Designing a minibinder against a polyketide cyclase family protein from Kribbella

Our target is a polyketide cyclase/dehydrase/lipid transport protein from Kribbella, or possibly one domain of it.

The target sequence: MQQKVYCASAAGDVYRAVSTVLGRERFWAESAPESGGAISFVLADGRTDTSPLEEAVPDRRYQLRYFGRRLTFTFTPADPGTDLTVDFDDPADAPEFVSLLLRLKASVDFGVDLRNHDAARSTSYADS

The site combines a helical stretch from P91 to F110, the N-terminal strand from M1 to Y6, and loop residues including V112, L114 and Y125. We approach it with an 85-residue minibinder.

The starting design: MKKKLEDSEAFAEEFAEEALKFLEVIENLPEEEQTELMEEFLRVLFSFGISDEFAEELIEEARSRVPPEVAERFIKILERIREEQ

Co-folded model of the target and the binder:
Amino acid sequence: MQQKVYCASAAGDVYRAVSTVLGRERFWAESAPESGGAISFVLADGRTDTSPLEEAVPDRRYQLRYFGRRLTFTFTPADPGTDLTVDFDDPADAPEFVSLLLRLKASVDFGVDLRNHDAARSTSYADS
Amino acid sequence: MKKKLEDSEAFAEEFAEEALKFLEVIENLPEEEQTELMEEFLRVLFSFGISDEFAEELIEEARSRVPPEVAERFIKILERIREEQ
């Protein structure tokens, strides 16, 4: 399954939001350092995974096995901005990955954190 | 996967609830930022082929969940995207 979101930011900036620990920790996870070809995720709901990085083509493509699921980001210059595409296998995961894309857009385009930081709420905007 | 597609109304309801939570999170952002984020979410939602009945239910839920000006902005964008379909 494929979903696409337009980002007003350049492809390199969108790629770095996904591909760096600082980028990921702004929108994706509480902690997401990379070591040994894998990303160690700690999500707001407490879930953790060591997610193997499968492909990293600067400014073009970033693929990992996220909590056992293949997740592929493709960054296509749109002049202006970037068409950000995510590919994932199971359509049932679409609410999660669409929410992730919107958090990414808010982070790169506006510097806005859409994650749920309120422990009293039962869900983060994009936690499981 | 086929079970979830056969129960497309339940799948669409999960997306609608994500949209409503999204509206609550962004309700205090500047209008321009809200508009861009609303548009991207709604374009994704319509890519799943939602029914007119579902769209009307989403409109009613938005009015009950966020301030009127945020809801009306969301509804205006929804109607524009629906016309493009």

The binder's first helix lies along the target's P95 and reaches L114 and Y125, while its second runs from F110 to the strand. Every structure here is computed, and every change in binding is a prediction rather than a measurement. Each trial makes one replacement in the binder and is compared with the template, meaning the best design so far.

We begin with V44M, in the second helix, and it is a far better predicted binder. Valine touches only the target's V98, whereas methionine also reaches L101, L102 and the strand residues Q3 and K4. A long, flexible, nonpolar side chain seems to fill space between the target's helix and strand that valine leaves open. Elsewhere, the binder's S47 gains a hydrogen bond to the target's Q3, and its F11 loses contact with P91. V44M enters the template.

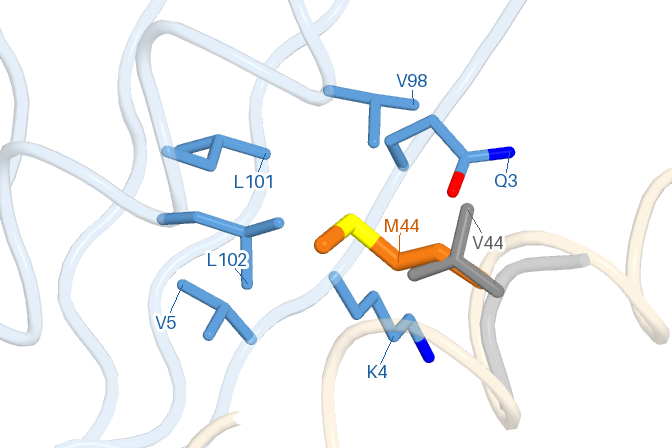
V44M, with the old side chain in gray, the new one in orange, and target residues including Q3, K4, V98, L101 and L102 in blue. These views use one predicted model apiece and draw its polar contacts as dashes; some don't hold up in repeat predictions, and the text doesn't count them.

With E33Q, also in the second helix, the modelled interaction gets stronger. Both side chains rest against the target's F110, so the contacts do not explain the gain. Possibly a neutral amide is easier to place beside an aromatic ring than a charged carboxylate. The template now carries E33Q/V44M.

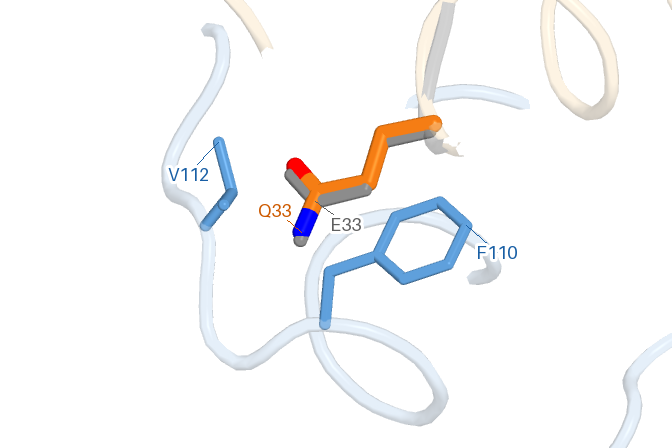
E33Q beside the target's F110 and V112.

In the first helix, F22L ranks lower. Leucine keeps the partners phenylalanine has, the target's L102 and Y125. The difference may lie in how well they meet, since a broad ring offers tyrosine more surface than a smaller, branched side chain does. F22 stays.

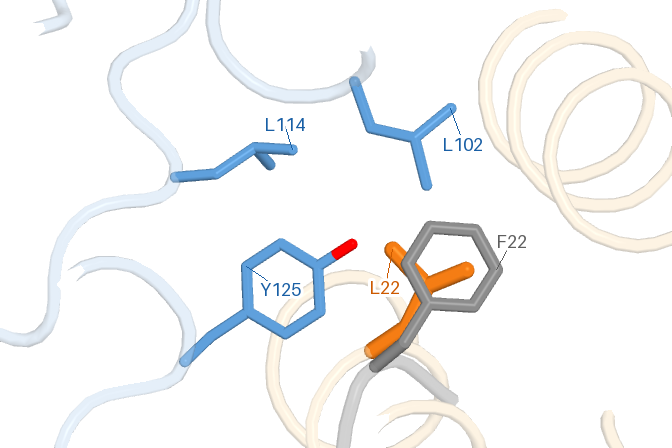
F22L with the target's L102, L114 and Y125.

E9P leaves the ranking about where it is. Neither residue makes a lasting contact with the target. Proline usually disturbs a helix, but it may cost little this close to the start of one. The template is unchanged.

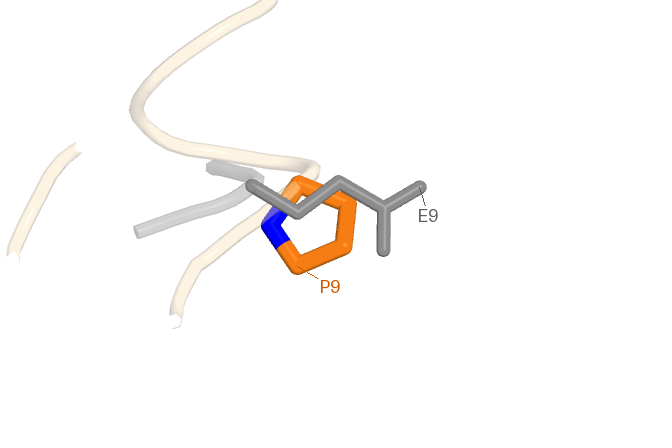
E9P, with no target residue near enough to be drawn.

L37F is expected to be a much weaker binder. In the template, this second-helix leucine sits against the target's K105, A106 and F110. With phenylalanine the complex cannot be placed reliably, so we have no new contacts to read. The ring may be too bulky for a spot so close to the target's helix, and leucine is kept.

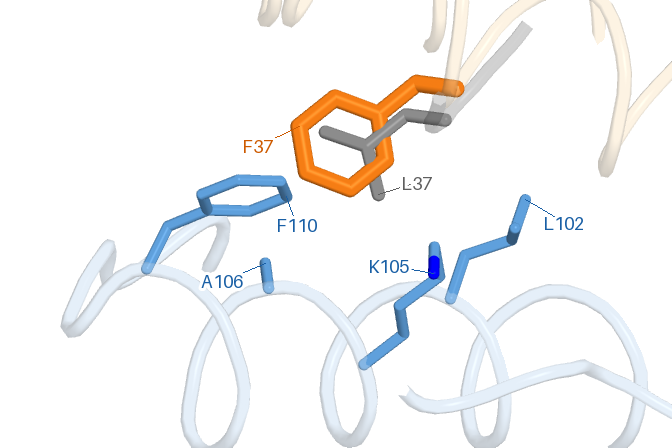
L37F among the target's L102, K105, A106 and F110.

Next is E18R, in the first helix, which performs about the same in silico. Glutamate only grazes the target's P95 and Y125, while arginine settles against P95. Reversing the charge has little effect, which suggests a position at the rim with no strong electrostatic preference. We keep E18.

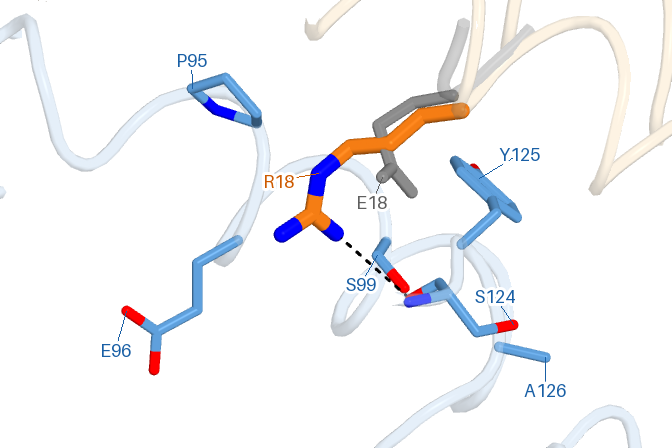
E18R near the target's P95, E96, S99 and Y125.

E40Y underperforms by a wide margin in silico. The template's glutamate, in the second helix, lies against the target's V5, Y6 and K105 and forms a hydrogen bond with the backbone of Y6. The tyrosine variant yields no trustworthy arrangement of the complex. It probably gives up that bond to the strand and adds a ring that is hard to accommodate, though we cannot separate the two effects. E40 remains.

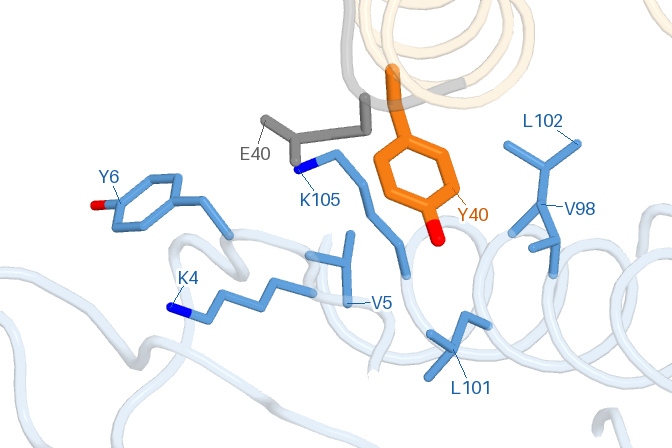
E40Y with the target's V5, Y6, K105 and neighbouring residues.

Back at position 37, L37G is a far poorer predicted binder, and its placement on the target is uncertain. Glycine has no side chain to offer K105, A106 and F110, and it tends to destabilize helices as well. Taken with phenylalanine, this suggests that too little bulk is as costly here as too much. The template keeps its leucine.

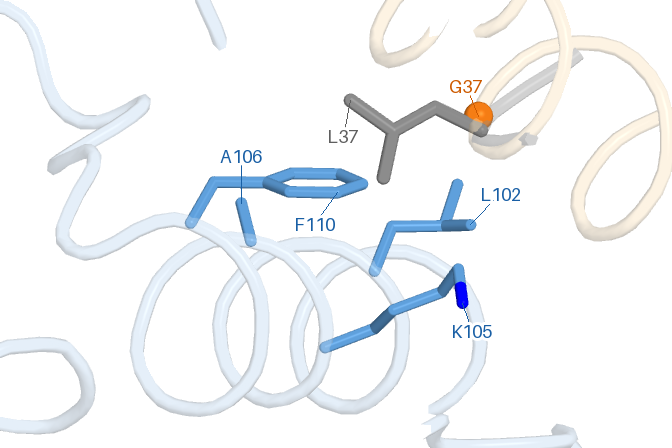
L37G, laid onto the template's pose, with the target's L102, K105, A106 and F110.

With M44R the modelled interaction gets much weaker. Arginine forms hydrogen bonds to the target's Q3 and the backbone of K4, and still touches K4 and V98, but it loses methionine's contacts with L101 and L102. The binder's F22 also loses L102, and its F41 trades V98 for Y125. The new hydrogen bonds apparently cannot pay for putting a charge into a largely nonpolar space and disturbing the neighbours. M44 is retained.

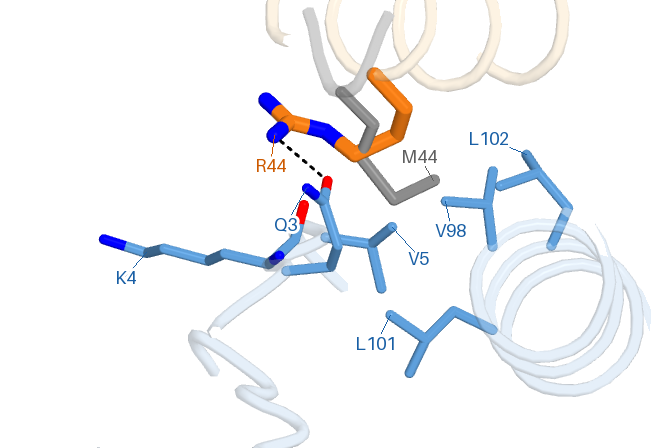
M44R between the target's Q3 and K4 and its V98, L101 and L102.

V25F, in the first helix, is expected to be a weaker binder. Valine nestles against the target's L114 and Y125. Phenylalanine keeps Y125 but leaves L114 for N116 and R121. The larger ring seems to swing toward more polar surroundings, giving up a compact hydrophobic fit. Valine stays.

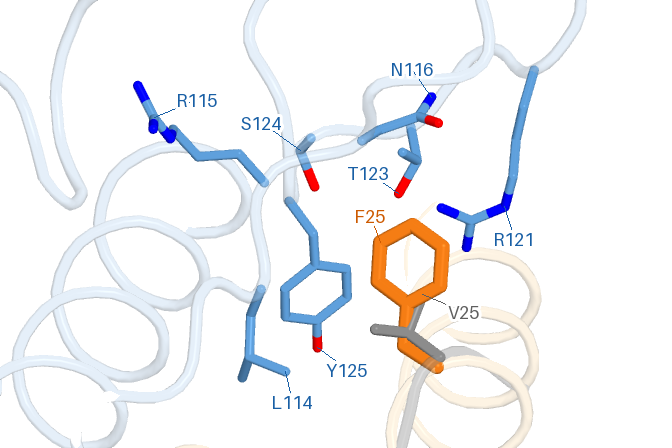
V25F with target loop residues including L114, N116, R121 and Y125.

S47A, in the second helix, ranks about level with the template. Alanine cannot make serine's hydrogen bond to the target's Q3, and the binder's F48 also loses touch with Q3 and V98. That bond therefore appears to contribute little, perhaps because water can satisfy the same groups. It is also unlikely to be the main reason for the earlier gain with methionine. The replacement is not adopted.

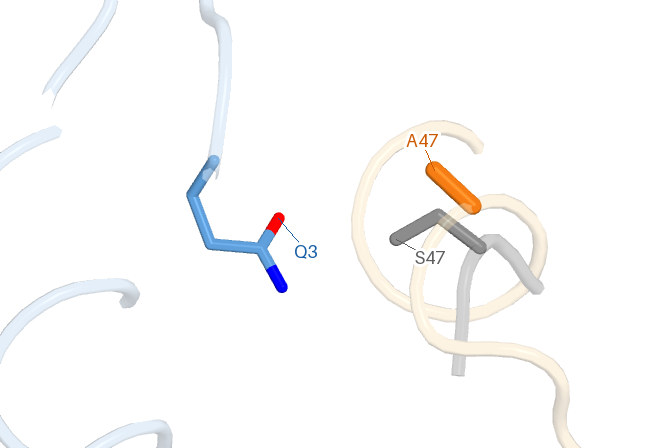
S47A next to the target's Q3.

K21H is a comparable predicted binder. Lysine, in the first helix, just brushes the target's S124 and Y125, and histidine meets T123 instead. This looks like an exchange of one peripheral contact for another, and the template keeps K21.

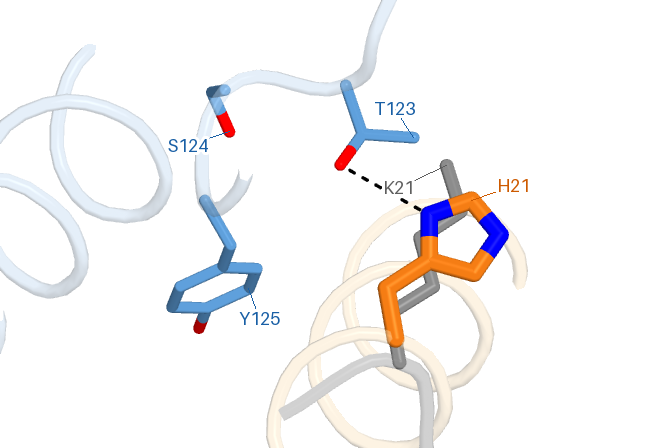
K21H near the target's T123, S124 and Y125.

For E14F, the modelled interaction is essentially unchanged. Glutamate and phenylalanine both lean on the target's P95 from the first helix. An aromatic ring can stack well on proline, but here it finds no further partner and brings no clear benefit. E14 stays.

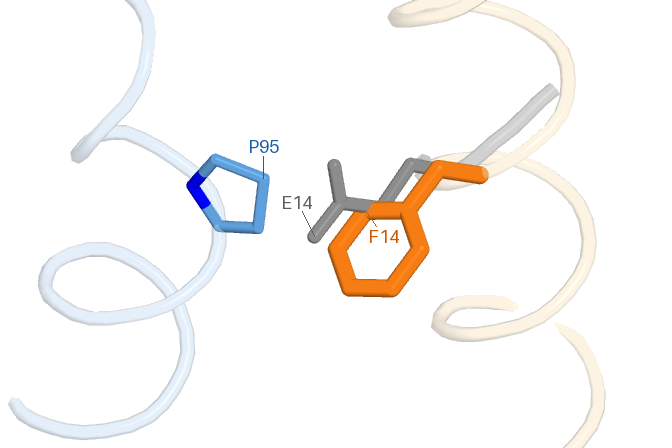
E14F against the target's P95.

M44Q ranks lower than the template. Glutamine is close to methionine in length, yet it keeps only the target's V98, losing Q3, K4, L101 and L102. Its polar tip is presumably a poor match for the leucines. Valine, arginine and glutamine together suggest that this position needs both reach and nonpolar character, and methionine keeps its place.

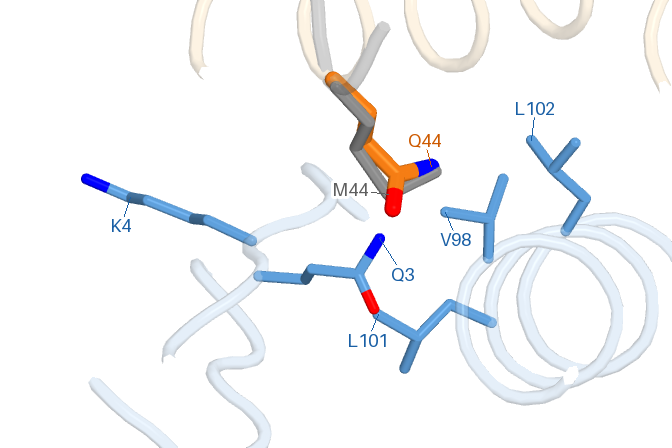
M44Q with the target's Q3, K4, V98, L101 and L102.

L37W is expected to be a far weaker binder, and no dependable model of the complex emerges. Tryptophan is larger even than phenylalanine and probably cannot fit where leucine meets K105, A106 and F110. Both rings and glycine now point to a narrow preference for a medium-sized hydrophobic side chain. L37 is kept.

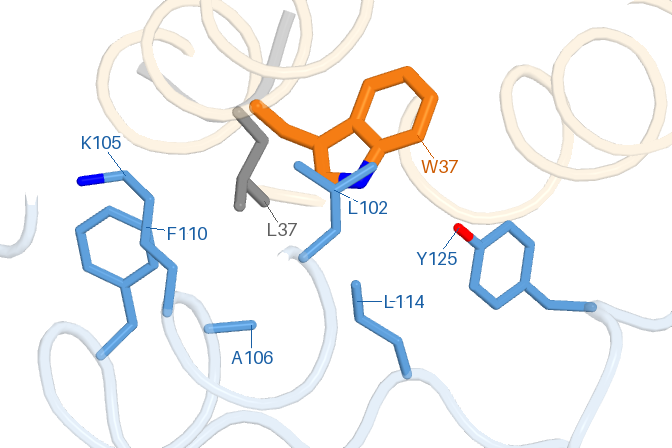
L37W, laid onto the template's pose, with target residues including K105, A106 and F110.

F41V, in the second helix, heavily underperforms in silico. Phenylalanine spans the target's V98 and L102, while valine reaches only L102, and the binder's M44 loses its contact with K4. Shrinking the side chain probably leaves a gap in the hydrophobic centre of the interface, and valine is also less comfortable in a helix. F41 remains.

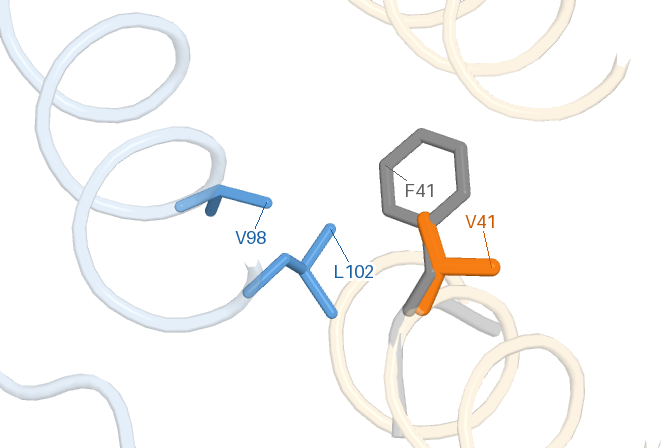
F41V facing the target's V98 and L102.

E24R makes little difference to predicted binding. Neither side chain at this first-helix position holds a contact with the target, which fits the indifference to charge. The binder's neighbouring V25 loses touch with Y125 at no evident cost. We stay with E24.

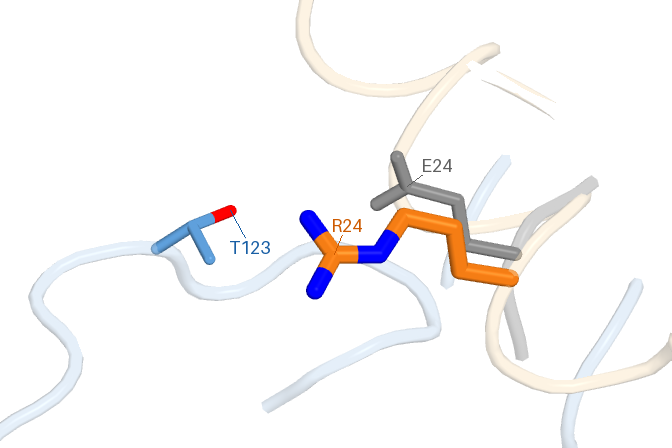
E24R with the target's T123.

E14L ranks much like the template. Leucine touches the target's P95, just as glutamate and phenylalanine do. With acidic, aromatic and aliphatic side chains faring alike, extra hydrophobicity seems to earn nothing here, and the template is unchanged.

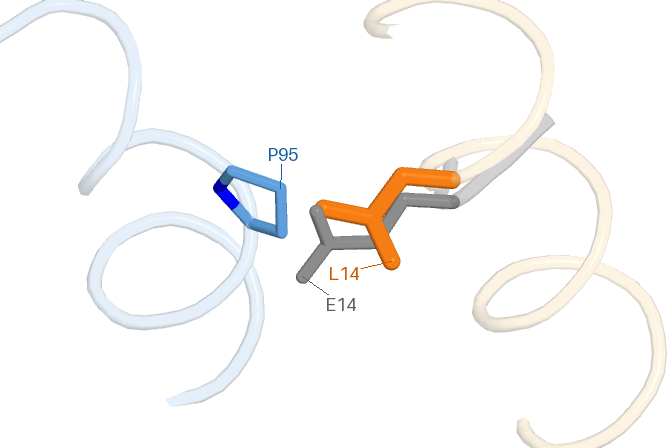
E14L beside the target's P95.

E36D, in the second helix, is expected to bind about as well as the template. The shorter aspartate preserves the salt bridge to the target's K105 and the contact with F110, and it also lies against K105. It remains close to the like charge of D109. Attraction and repulsion both persist, which may explain the even result, and E36 is kept.

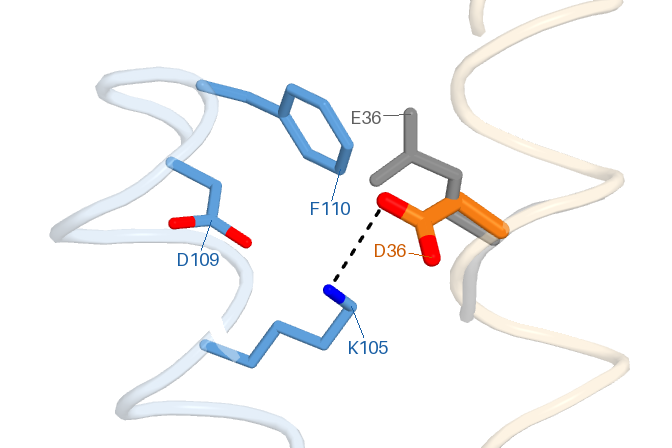
E36D with the target's K105, D109 and F110.

The best design overall is E33Q/V44M, a far better predicted binder than the starting design, with a confidently modelled interface.

Its sequence: MKKKLEDSEAFAEEFAEEALKFLEVIENLPEEQQTELMEEFLRMLFSFGISDEFAEELIEEARSRVPPEVAERFIKILERIREEQ

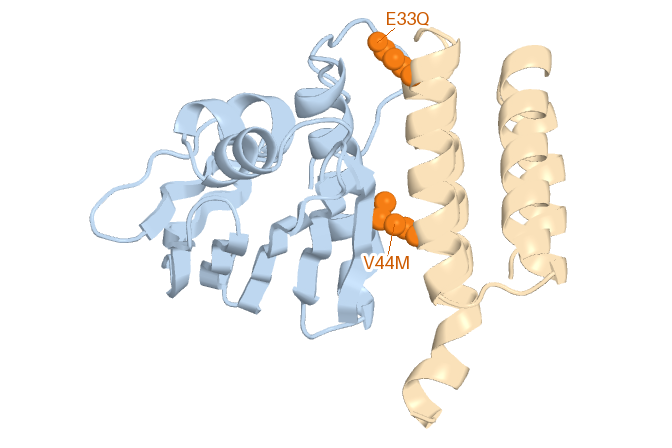
The final complex, with the target in pale blue, the binder in pale orange, and the side chains that differ from the start as orange spheres.

So what does this target want? The predictions favor a closely fitted hydrophobic centre on the binder's second helix. That means a long, flexible, nonpolar methionine at 44 reaching from the target's strand to L101 and L102, a large phenylalanine at 41 over V98 and L102, and a medium-sized leucine at 37 against K105, A106 and F110. Alongside these, they favor glutamate at 40, bonded to the backbone of the target's Y6, and neutral glutamine at 33 beside F110. On the first helix, they prefer an aromatic ring at 22 and a compact valine at 25, facing the target's L102, L114 and Y125.

The predictions argue against rings at binder positions 25, 37 and 40, polar or charged side chains at 44, and smaller ones at 22, 37 and 41. Positions 9, 14, 18, 21, 24, 36 and 47 tolerate the replacements tried without clear gain. The binder's F11, F15 and F48 also contact the target but remain untested. Throughout, the models appear to reward a side chain of the right size and polarity more than an added hydrogen bond or extra bulk at the rim.